# Editing a minibinder against an ArsR family regulator

The target is an ArsR family transcriptional regulator from Alphaproteobacteria.

Target sequence: MDMNEALMALDNPIRRRILVWLKDRSNFPPPLPEHADVDGVCVGYIQEKAGVSQSTISTYMSLLKRAGLVASERHGRFTFYRRNEPAIRTFLDRLGGEIGQGGHSSEDIDE

Starting binder sequence: MKTRKERVKTLKEVRKEFVKEFKKNKVPKEGQKKILDDINHVPDTPEEAEHALQMFEQYIFVVLKKNGIKEKDTIKLTEKLIKKLRRVFD

Co-folded model of the target and the binder:
Amino acid sequence: MDMNEALMALDNPIRRRILVWLKDRSNFPPPLPEHADVDGVCVGYIQEKAGVSQSTISTYMSLLKRAGLVASERHGRFTFYRRNEPAIRTFLDRLGGEIGQGGHSSEDIDE
Amino acid sequence: MKTRKERVKTLKEVRKEFVKEFKKNKVPKEGQKKILDDINHVPDTPEEAEHALQMFEQYIFVVLKKNGIKEKDTIKLTEKLIKKLRRVFD
């Protein structure tokens, strides 16, 4: 997990909104029956809900994926995205540890 | 790959073919506009073209389904439209 890459990926309200929407599959229309067991939401639904262009949504999902905040899976010609819950939890824990209450003293730095 | 001028000309022809398919399949005007607006950009490299076609396919599919086209017809129409759009980059 690269903290700077995660912070940069989240420096956009629509990208943060995408992560929020992905918390609950009911934020999107039902999938095709053959996709009912696929974990995630197809990029076409994400694009339609966000109301942005193809090039914009492609860039946004790439930034979130490179940061490790989402994972993708191809199913036929469809690409599905889901939240990377362990990575998101790690990011929030690290950010909280660095700038939140109970941060480490400089004395704990051993490198 | 065609010149940019040739690709723009081919895209104009393909857009007309899209409109014919939309009429044949009774696609509502709202759905037609969303799709036609999304395909306005012409990628400059084969790698960009393949990525763009994949993204267009997924968006076209979603828009058609949301606009009431039956699932079986949505799949077939989407594939037909992508085949036409691929000609822009031949």
């Amino acid at each position: 997990m690269d903290m700077n890459e995660a912070l940069m990926a989240l420096d956009n309200p629509i990208r943060r909104r995408i992560l929020v929407w992905l918390k609950d599959r009911s934020n999107f229309p039902p999938p095709l029956p053959e996709h009912a067991d696929v974990d995630g939401v197809c990029v076409g639904y994400i694009q339609e809900k966000a109301g942005v262009s193809q090039s914009t949504i492609s860039t946004y999902m790439s930034l979130l994926k490179r940061a490790g905040l989402v994972a993708s899976e191809r199913h036929g010609r469809f690409t599905f995205y889901r939240r990377n819950e362990p990575a998101i939890r790690t990011f929030l824990d690290r950010l909280g540890g660095e700038i939140g209450q109970g941060g480490h003293s400089s004395e704990d730095i051993d490198e | 790959m065609k010149t940019r001028k040739e690709r723009v000309k081919t895209l104009k022809e393909v857009r007309k073919e899209f409109v014919k398919e939309f009429k044949k399949n009774k696609v509502p005007k709202e759905g037609q506009k969303k799709i036609l607006d999304d395909i306005n950009h012409v990628p400059d490299t084969p790698e960009e073209a393949e990525h763009a076609l994949q993204m267009f396919e997924q968006y076209i599919f979603v828009v058609l389904k949301k606009n009431g086209i039956k699932e079986k017809d949505t799949i077939k129409l989407t594939e037909k439209l992508i085949k036409k759009l691929r000609r822009v980059f031949d």

Every structure and binding outcome here comes from computational prediction, and none has been measured.

## 1. Tyrosine 59 to isoleucine

Predicted affinity turns out lower after changing the binder's tyrosine 59 to isoleucine. Tyr59, on helix 3, rests against the target's Gln47 and Glu48, whereas the candidate cannot be placed reliably. A shorter, branched side chain may cover those long polar residues less well than a flat ring. The starting design remains the incumbent, the best so far.

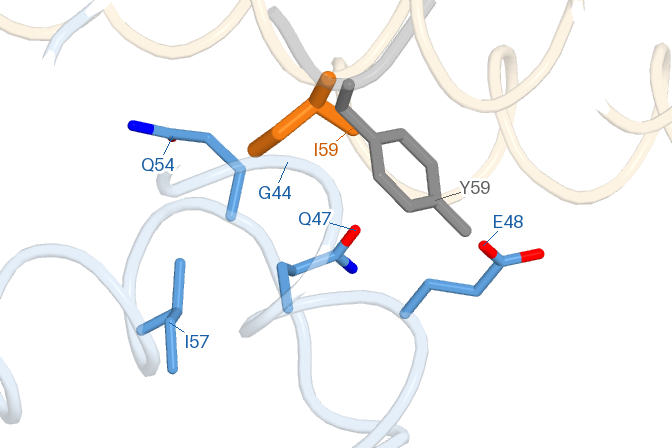
Tyrosine 59 to isoleucine near target Gln47 and Glu48, with the old side chain gray, the new one orange and target residues blue. Dashes in these pictures mark polar contacts in a single prediction; some don't hold up in repeat predictions, and the text doesn't count them.

## 2. Glutamine 54 to proline, phenylalanine 56 to valine

Changing glutamine 54 to proline and phenylalanine 56 to valine loosens the binder's modelled hold. In the incumbent, binder Gln54 grazes target Arg74, and binder Phe56 leans on the target's own Gln54. The candidate has no dependable pose and is dropped. Proline could disturb helix 3, or valine could be too small.

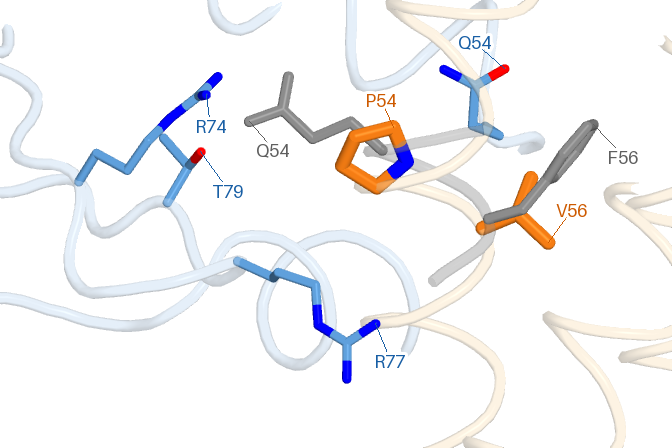
Glutamine 54 to proline and phenylalanine 56 to valine, with target Gln54, Arg74 and Arg77.

## 3. Phenylalanine 61 to leucine, glutamate 71 to proline

Editing phenylalanine 61 to leucine and glutamate 71 to proline is expected to lower affinity. Both original residues touch target Leu32, and Glu71 also sits near the like-charged target Glu34. Removing that repulsion sounds helpful, but the candidate's placement becomes uncertain, perhaps because proline strains helix 4. Either edit could be responsible, and neither is kept.

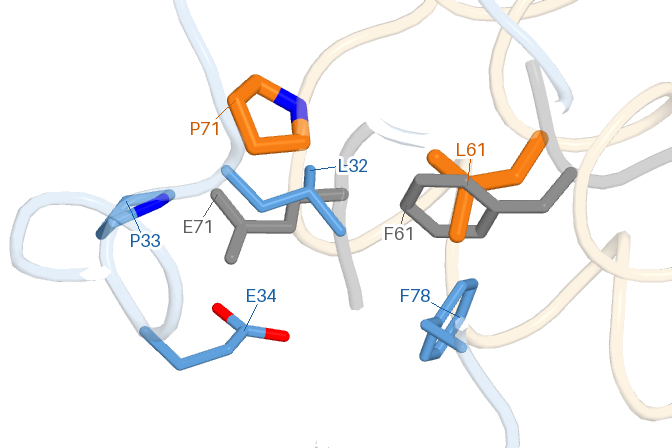
Phenylalanine 61 to leucine and glutamate 71 to proline, with target Leu32, Glu34 and Phe78.

## 4. Valine 42 to isoleucine

In the modelled complex, the valine 42 to isoleucine candidate binds more favorably than the incumbent. Val42, in a binder loop, has no consistent contact with the target, and Ile42 only brushes target Gln54. So light a touch hardly explains the gain, though the extra carbon might help settle the loop. This candidate becomes the incumbent.

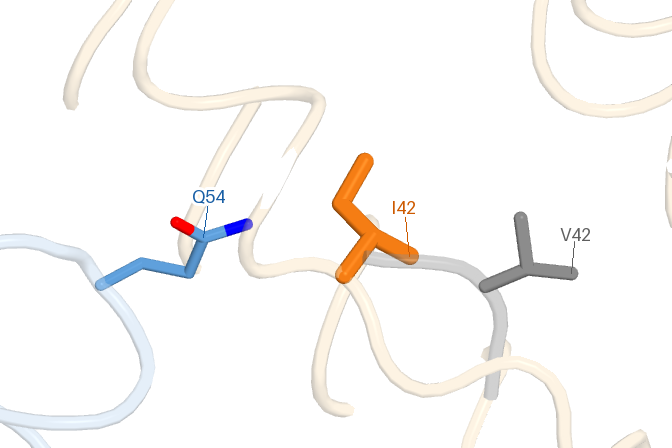
Valine 42 to isoleucine beside target Gln54, with the old binder laid onto the new pose.

## 5. Glutamate 57 to methionine, lysine 65 to leucine

With glutamate 57 to methionine and lysine 65 to leucine, predicted binding moves upward. Binder Glu57 gives up a salt bridge to target Arg77, and Met57 lies against both Arg77 and Phe78. Binder Lys65 loses a hydrogen bond to the backbone of target Pro30, while Leu65 lightly meets target Leu32 and Tyr45. Nonpolar side chains may suit these partly greasy surfaces, although the gain belongs to the pair. Both edits carry forward.

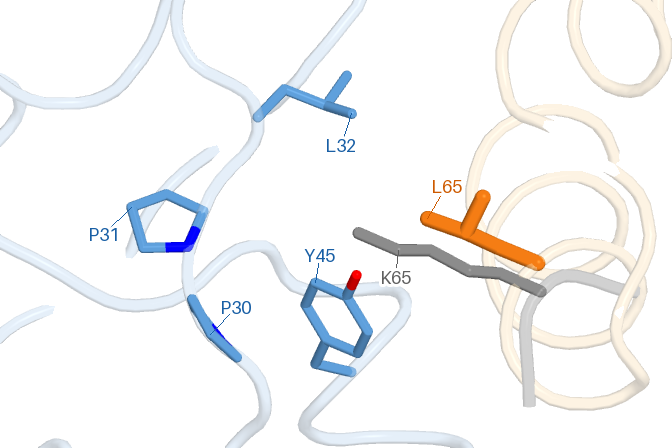
Lysine 65 to leucine, with target Pro30, Leu32 and Tyr45.

## 6. Phenylalanine 56 to methionine, glutamine 58 to glutamate

Computed affinity is far lower following phenylalanine 56 to methionine and glutamine 58 to glutamate. In the incumbent, Phe56 contacts target Gln54, while Gln58 nestles against target Val43 and Phe78 and hydrogen-bonds to the backbone of Thr79. No trustworthy pose emerges for the candidate, which is discarded. Glutamate lacks glutamine's hydrogen-bond donor and would bring charge beside nonpolar groups, a plausible cost, though methionine may contribute.

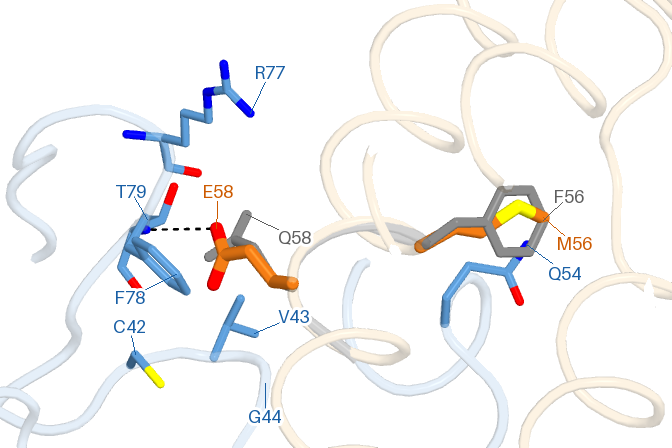
Glutamine 58 to glutamate and phenylalanine 56 to methionine, with target Val43, Gln54, Phe78 and Thr79.

## 7. Methionine 55 to leucine, glutamate 71 to phenylalanine

Changing methionine 55 to leucine and glutamate 71 to phenylalanine leaves the predicted hold much looser. Binder Met55 spans target Val43, Gln54 and Ser58, but Leu55 reaches only Gln54. Phe71 keeps the contact with target Leu32 and removes the like-charge pairing with Glu34.

Elsewhere, binder Gln58 loses target Val43, while new hydrogen bonds link binder Asp38 to target Gln54 and binder Gln58 to the backbone of target Arg77. The lost contact around Val43 may outweigh those gains. The incumbent stays.

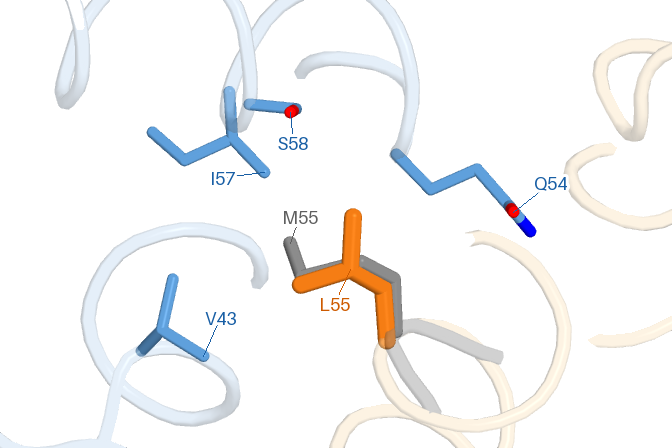
Methionine 55 to leucine, with target Val43, Gln54 and Ser58.

## 8. Histidine 41 to glutamate, methionine 57 to glutamate

Editing histidine 41 to glutamate and methionine 57 to glutamate is expected to cut affinity sharply. Binder His41 touches target Ser53 and hydrogen-bonds through its backbone to target Gln54, whereas Glu41 bonds to target Ser55. Glu57 restores the salt bridge with target Arg77 but does not reach Phe78. Exposed charge pairs compete with water, so the bridge may not repay the lost surface contact. Neither edit is kept.

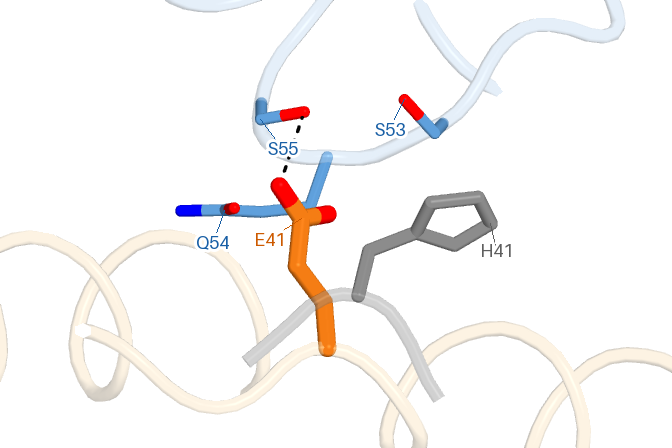
Histidine 41 to glutamate, with target Ser53, Gln54 and Ser55.

## 9. Tyrosine 59 to serine

The tyrosine 59 to serine candidate is modelled to bind far less favorably than the incumbent. Serine keeps a hydroxyl but lacks the ring that lies across target Gln47 and Glu48, and the binder no longer docks convincingly. This suggests that tyrosine's reach and broad face matter. Tyr59 stays.

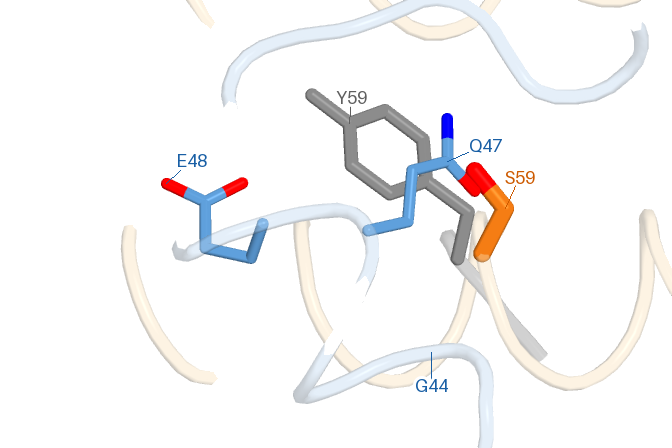
Tyrosine 59 to serine, with target Gly44, Gln47 and Glu48.

## 10. Lysine 34 to aspartate

Changing lysine 34 to aspartate sends predicted binding steeply downward. Lys34, on binder helix 2, forms a salt bridge with target Glu48, and the candidate lacks a well-defined pose. Reversing the charge probably replaces attraction with repulsion, so the incumbent keeps its lysine.

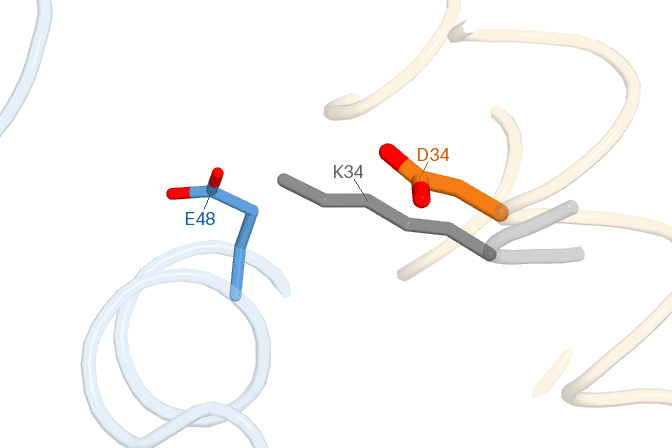
Lysine 34 to aspartate, with target Glu48.

## 11. Histidine 51 to asparagine, tyrosine 59 to serine

Predicted affinity comes out far lower after histidine 51 to asparagine and tyrosine 59 to serine. The incumbent's His51 hydrogen-bonds to target Ser58, and its Tyr59 covers target Gln47 and Glu48. The candidate's position is unresolved, and it is set aside. Ser59 is already very costly alone, so this says little about asparagine.

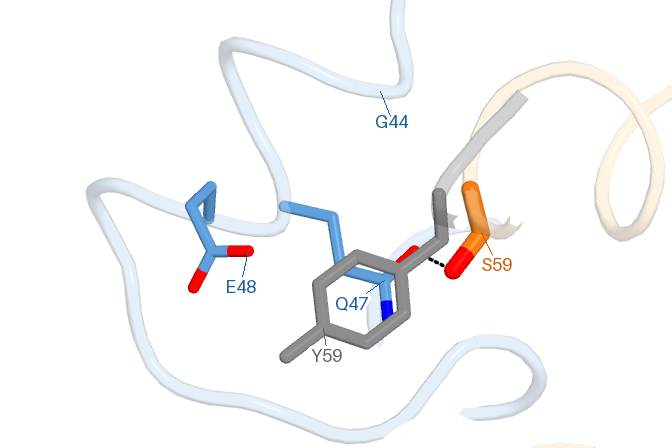
Tyrosine 59 to serine, near target Gly44, Gln47 and Glu48.

## 12. Tyrosine 59 to lysine, phenylalanine 61 to tyrosine

Changing tyrosine 59 to lysine and phenylalanine 61 to tyrosine greatly loosens the computed hold. Lysine might seem a natural partner for target Glu48, but it sacrifices the ring resting there. Tyr61 adds a hydroxyl where Phe61 meets the nonpolar target Leu32 and Phe78. Either could hurt, and there is no reliable pose to inspect. The incumbent stands.

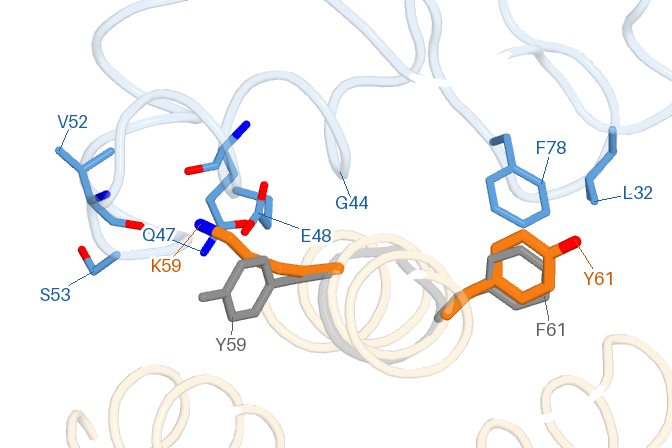
Phenylalanine 61 to tyrosine and tyrosine 59 to lysine, laid onto the earlier design's pose, with target Leu32, Gln47, Glu48 and Phe78.

## 13. Tyrosine 59 to threonine, phenylalanine 61 to methionine

Editing tyrosine 59 to threonine and phenylalanine 61 to methionine is expected to lower affinity greatly. The binder loses the ring facing target Gln47 and Glu48 and the ring facing target Leu32 and Phe78, and its docking becomes doubtful. Earlier single edits make position 59 the likelier cause. Both edits are dropped.

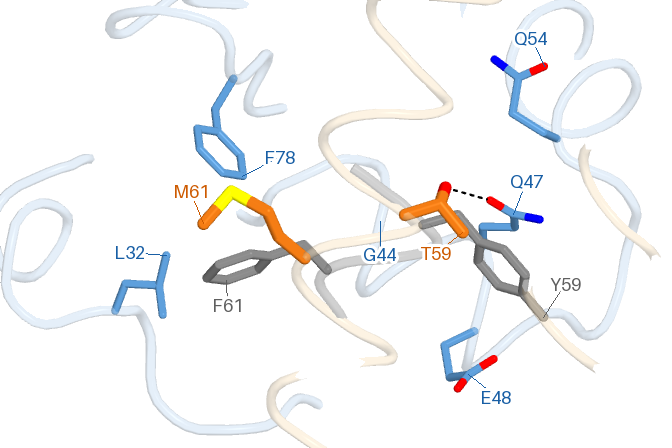
Tyrosine 59 to threonine and phenylalanine 61 to methionine, with target Leu32, Gln47, Glu48 and Phe78.

## 14. Histidine 41 to glutamine, phenylalanine 56 to tryptophan

In the computed complex, the candidate with histidine 41 to glutamine and phenylalanine 56 to tryptophan binds more favorably than the incumbent. Gln41 trades histidine's contacts with target Ser53 and Gln54 for hydrogen bonds to Ser53 and Ser55. Trp56 stays against target Gln54, and binder His51 settles onto target Ser58. A neutral amide suits serine hydroxyls, and a larger ring offers more surface, so either edit could help. This is the new incumbent.

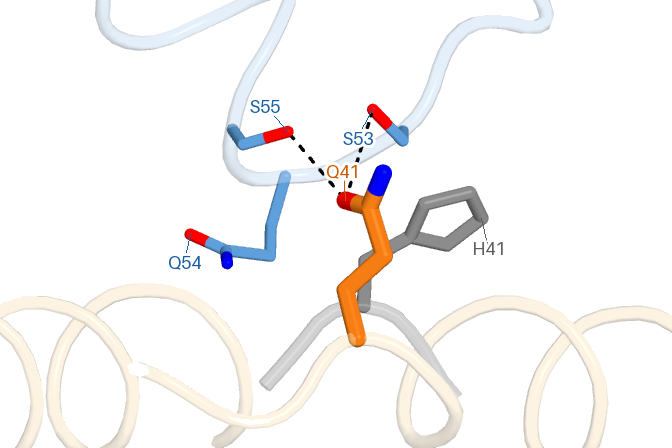
Histidine 41 to glutamine, with target Ser53, Gln54 and Ser55.

## 15. Phenylalanine 61 to proline

Changing phenylalanine 61 to proline moves predicted binding upward. Phe61 touches target Leu32 and Phe78, while Pro61 makes no lasting contact, and binder Met57 also loses Phe78. In exchange, binder Ile75 meets target Leu32, and binder Glu71 rests on target Pro33, no longer close to the like-charged Glu34. Proline often bends a helix, and here it may reshape helix 3 so that helix 4 fits better. The edit carries forward.

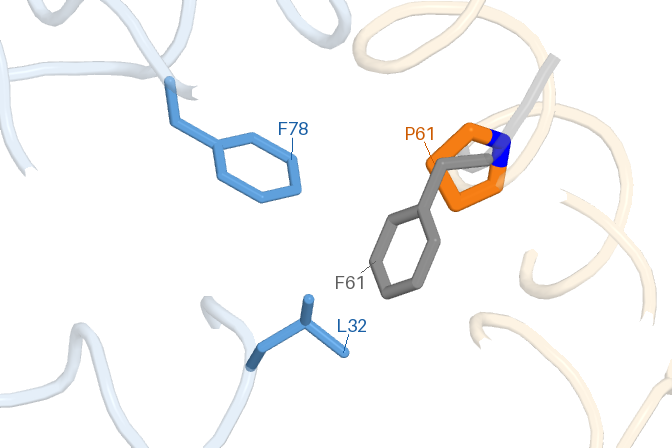
Phenylalanine 61 to proline, with target Leu32 and Phe78.

## 16. Tyrosine 59 to serine, valine 62 to tryptophan

Modelled affinity turns out far lower following tyrosine 59 to serine and valine 62 to tryptophan. The incumbent's Val62 fits against target Gly44, Tyr45 and Glu48, beside the patch its Tyr59 covers. The candidate adopts a different pose, with Trp62 on target Glu5, Met8 and Arg66, and Ser59 skimming Arg66. Tryptophan may be too bulky for the original site, though losing tyrosine could suffice. The incumbent remains.

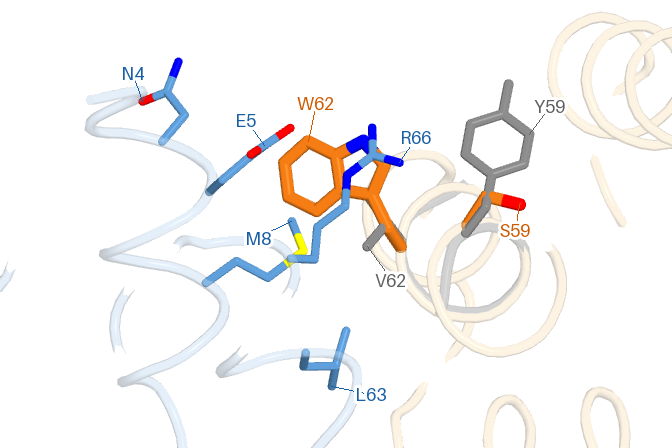
Valine 62 to tryptophan and tyrosine 59 to serine near target Glu5, Met8 and Arg66, with the old binder laid onto the new pose.

## 17. Glutamine 41 to phenylalanine, tyrosine 59 to leucine

Changing glutamine 41 to phenylalanine and tyrosine 59 to leucine leaves the predicted hold much weaker. Leu59 still touches target Gln47 and Glu48, but Phe41 gives up the hydrogen bond to target Ser55 and leans on target Gln54. Binder Asp38 and Trp56 no longer lie against that glutamine, and His51 no longer rests on target Ser58.

Binder Ala52 gains a backbone hydrogen bond to target Gln54, and binder Gln58 meets target Cys42, apparently without compensating. Phenylalanine may crowd its neighbors, or leucine may be a poor substitute for a ring. Neither is kept.

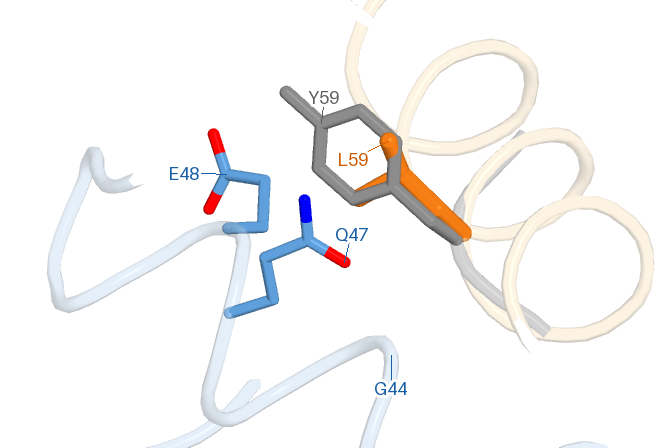
Tyrosine 59 to leucine, with target Gly44, Gln47 and Glu48.

## 18. Alanine 52 to histidine, glutamate 71 to phenylalanine

Editing alanine 52 to histidine and glutamate 71 to phenylalanine is expected to reduce affinity sharply. Ala52 only grazes target Gln54, while His52 presses against it and hydrogen-bonds through both backbone and side chain. Phe71 keeps target Pro33 and adds Leu32. Binder His51 stops resting on target Ser58, but the contacts do not explain so large a fall. The incumbent is retained.

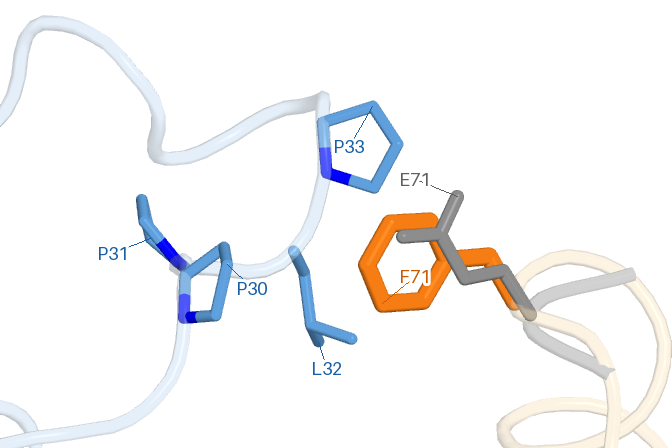
Glutamate 71 to phenylalanine, with target Pro30, Pro31, Leu32 and Pro33.

## The final design

Candidate 15 is the best overall and is predicted to bind far better than the starting design. It carries histidine 41 to glutamine, valine 42 to isoleucine, phenylalanine 56 to tryptophan, glutamate 57 to methionine, phenylalanine 61 to proline and lysine 65 to leucine.

Final binder sequence: MKTRKERVKTLKEVRKEFVKEFKKNKVPKEGQKKILDDINQIPDTPEEAEHALQMWMQYIPVVLLKNGIKEKDTIKLTEKLIKKLRRVFD

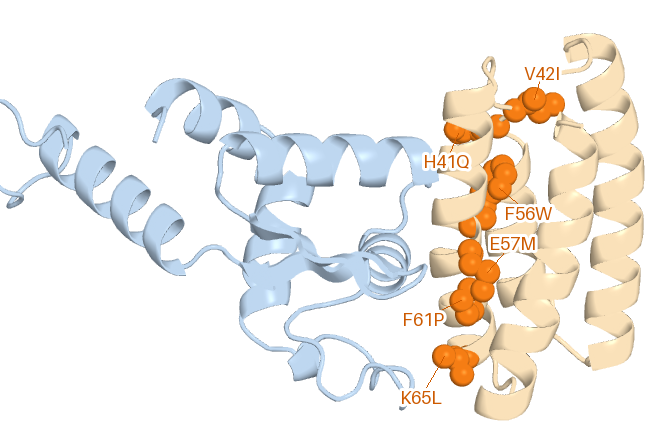
The whole final complex, with the target pale blue, the binder pale orange and side chains that differ from the start as orange spheres.

## What this target wants from a binder

Around target Gln47 and Glu48, the predictions favor a broad ring with positive charges nearby. Binder Tyr59 supplies the ring, Lys34 and Lys66 form salt bridges to Glu48, and compact Val62 fits alongside. Single edits support Tyr59 and Lys34 most directly.

Along target Ser53 to Ser58, they favor hydrogen-bonding side chains at binder Asp38, Gln41 and His51, with aromatic Trp56 and nonpolar Ile42. Toward target Val43 and Arg77 to Thr79, they favor flexible methionines at binder positions 55 and 57 and a neutral amide at 58. Apart from Ile42, these preferences rest on paired edits or contacts alone.

At target Leu32 and Pro33, the favored arrangement uses the binder's nonpolar Leu65 and Ile75 together with Glu71, and proline at 61 does better than a ring that makes direct contact.

The predictions argue against replacing binder Tyr59 with smaller or nonaromatic residues and against reversing the charge at 34. More tentatively, they disfavor acids at 41 and 58, bulk at 52 and 62, and phenylalanine at 41 or 71, even where an edit adds contacts.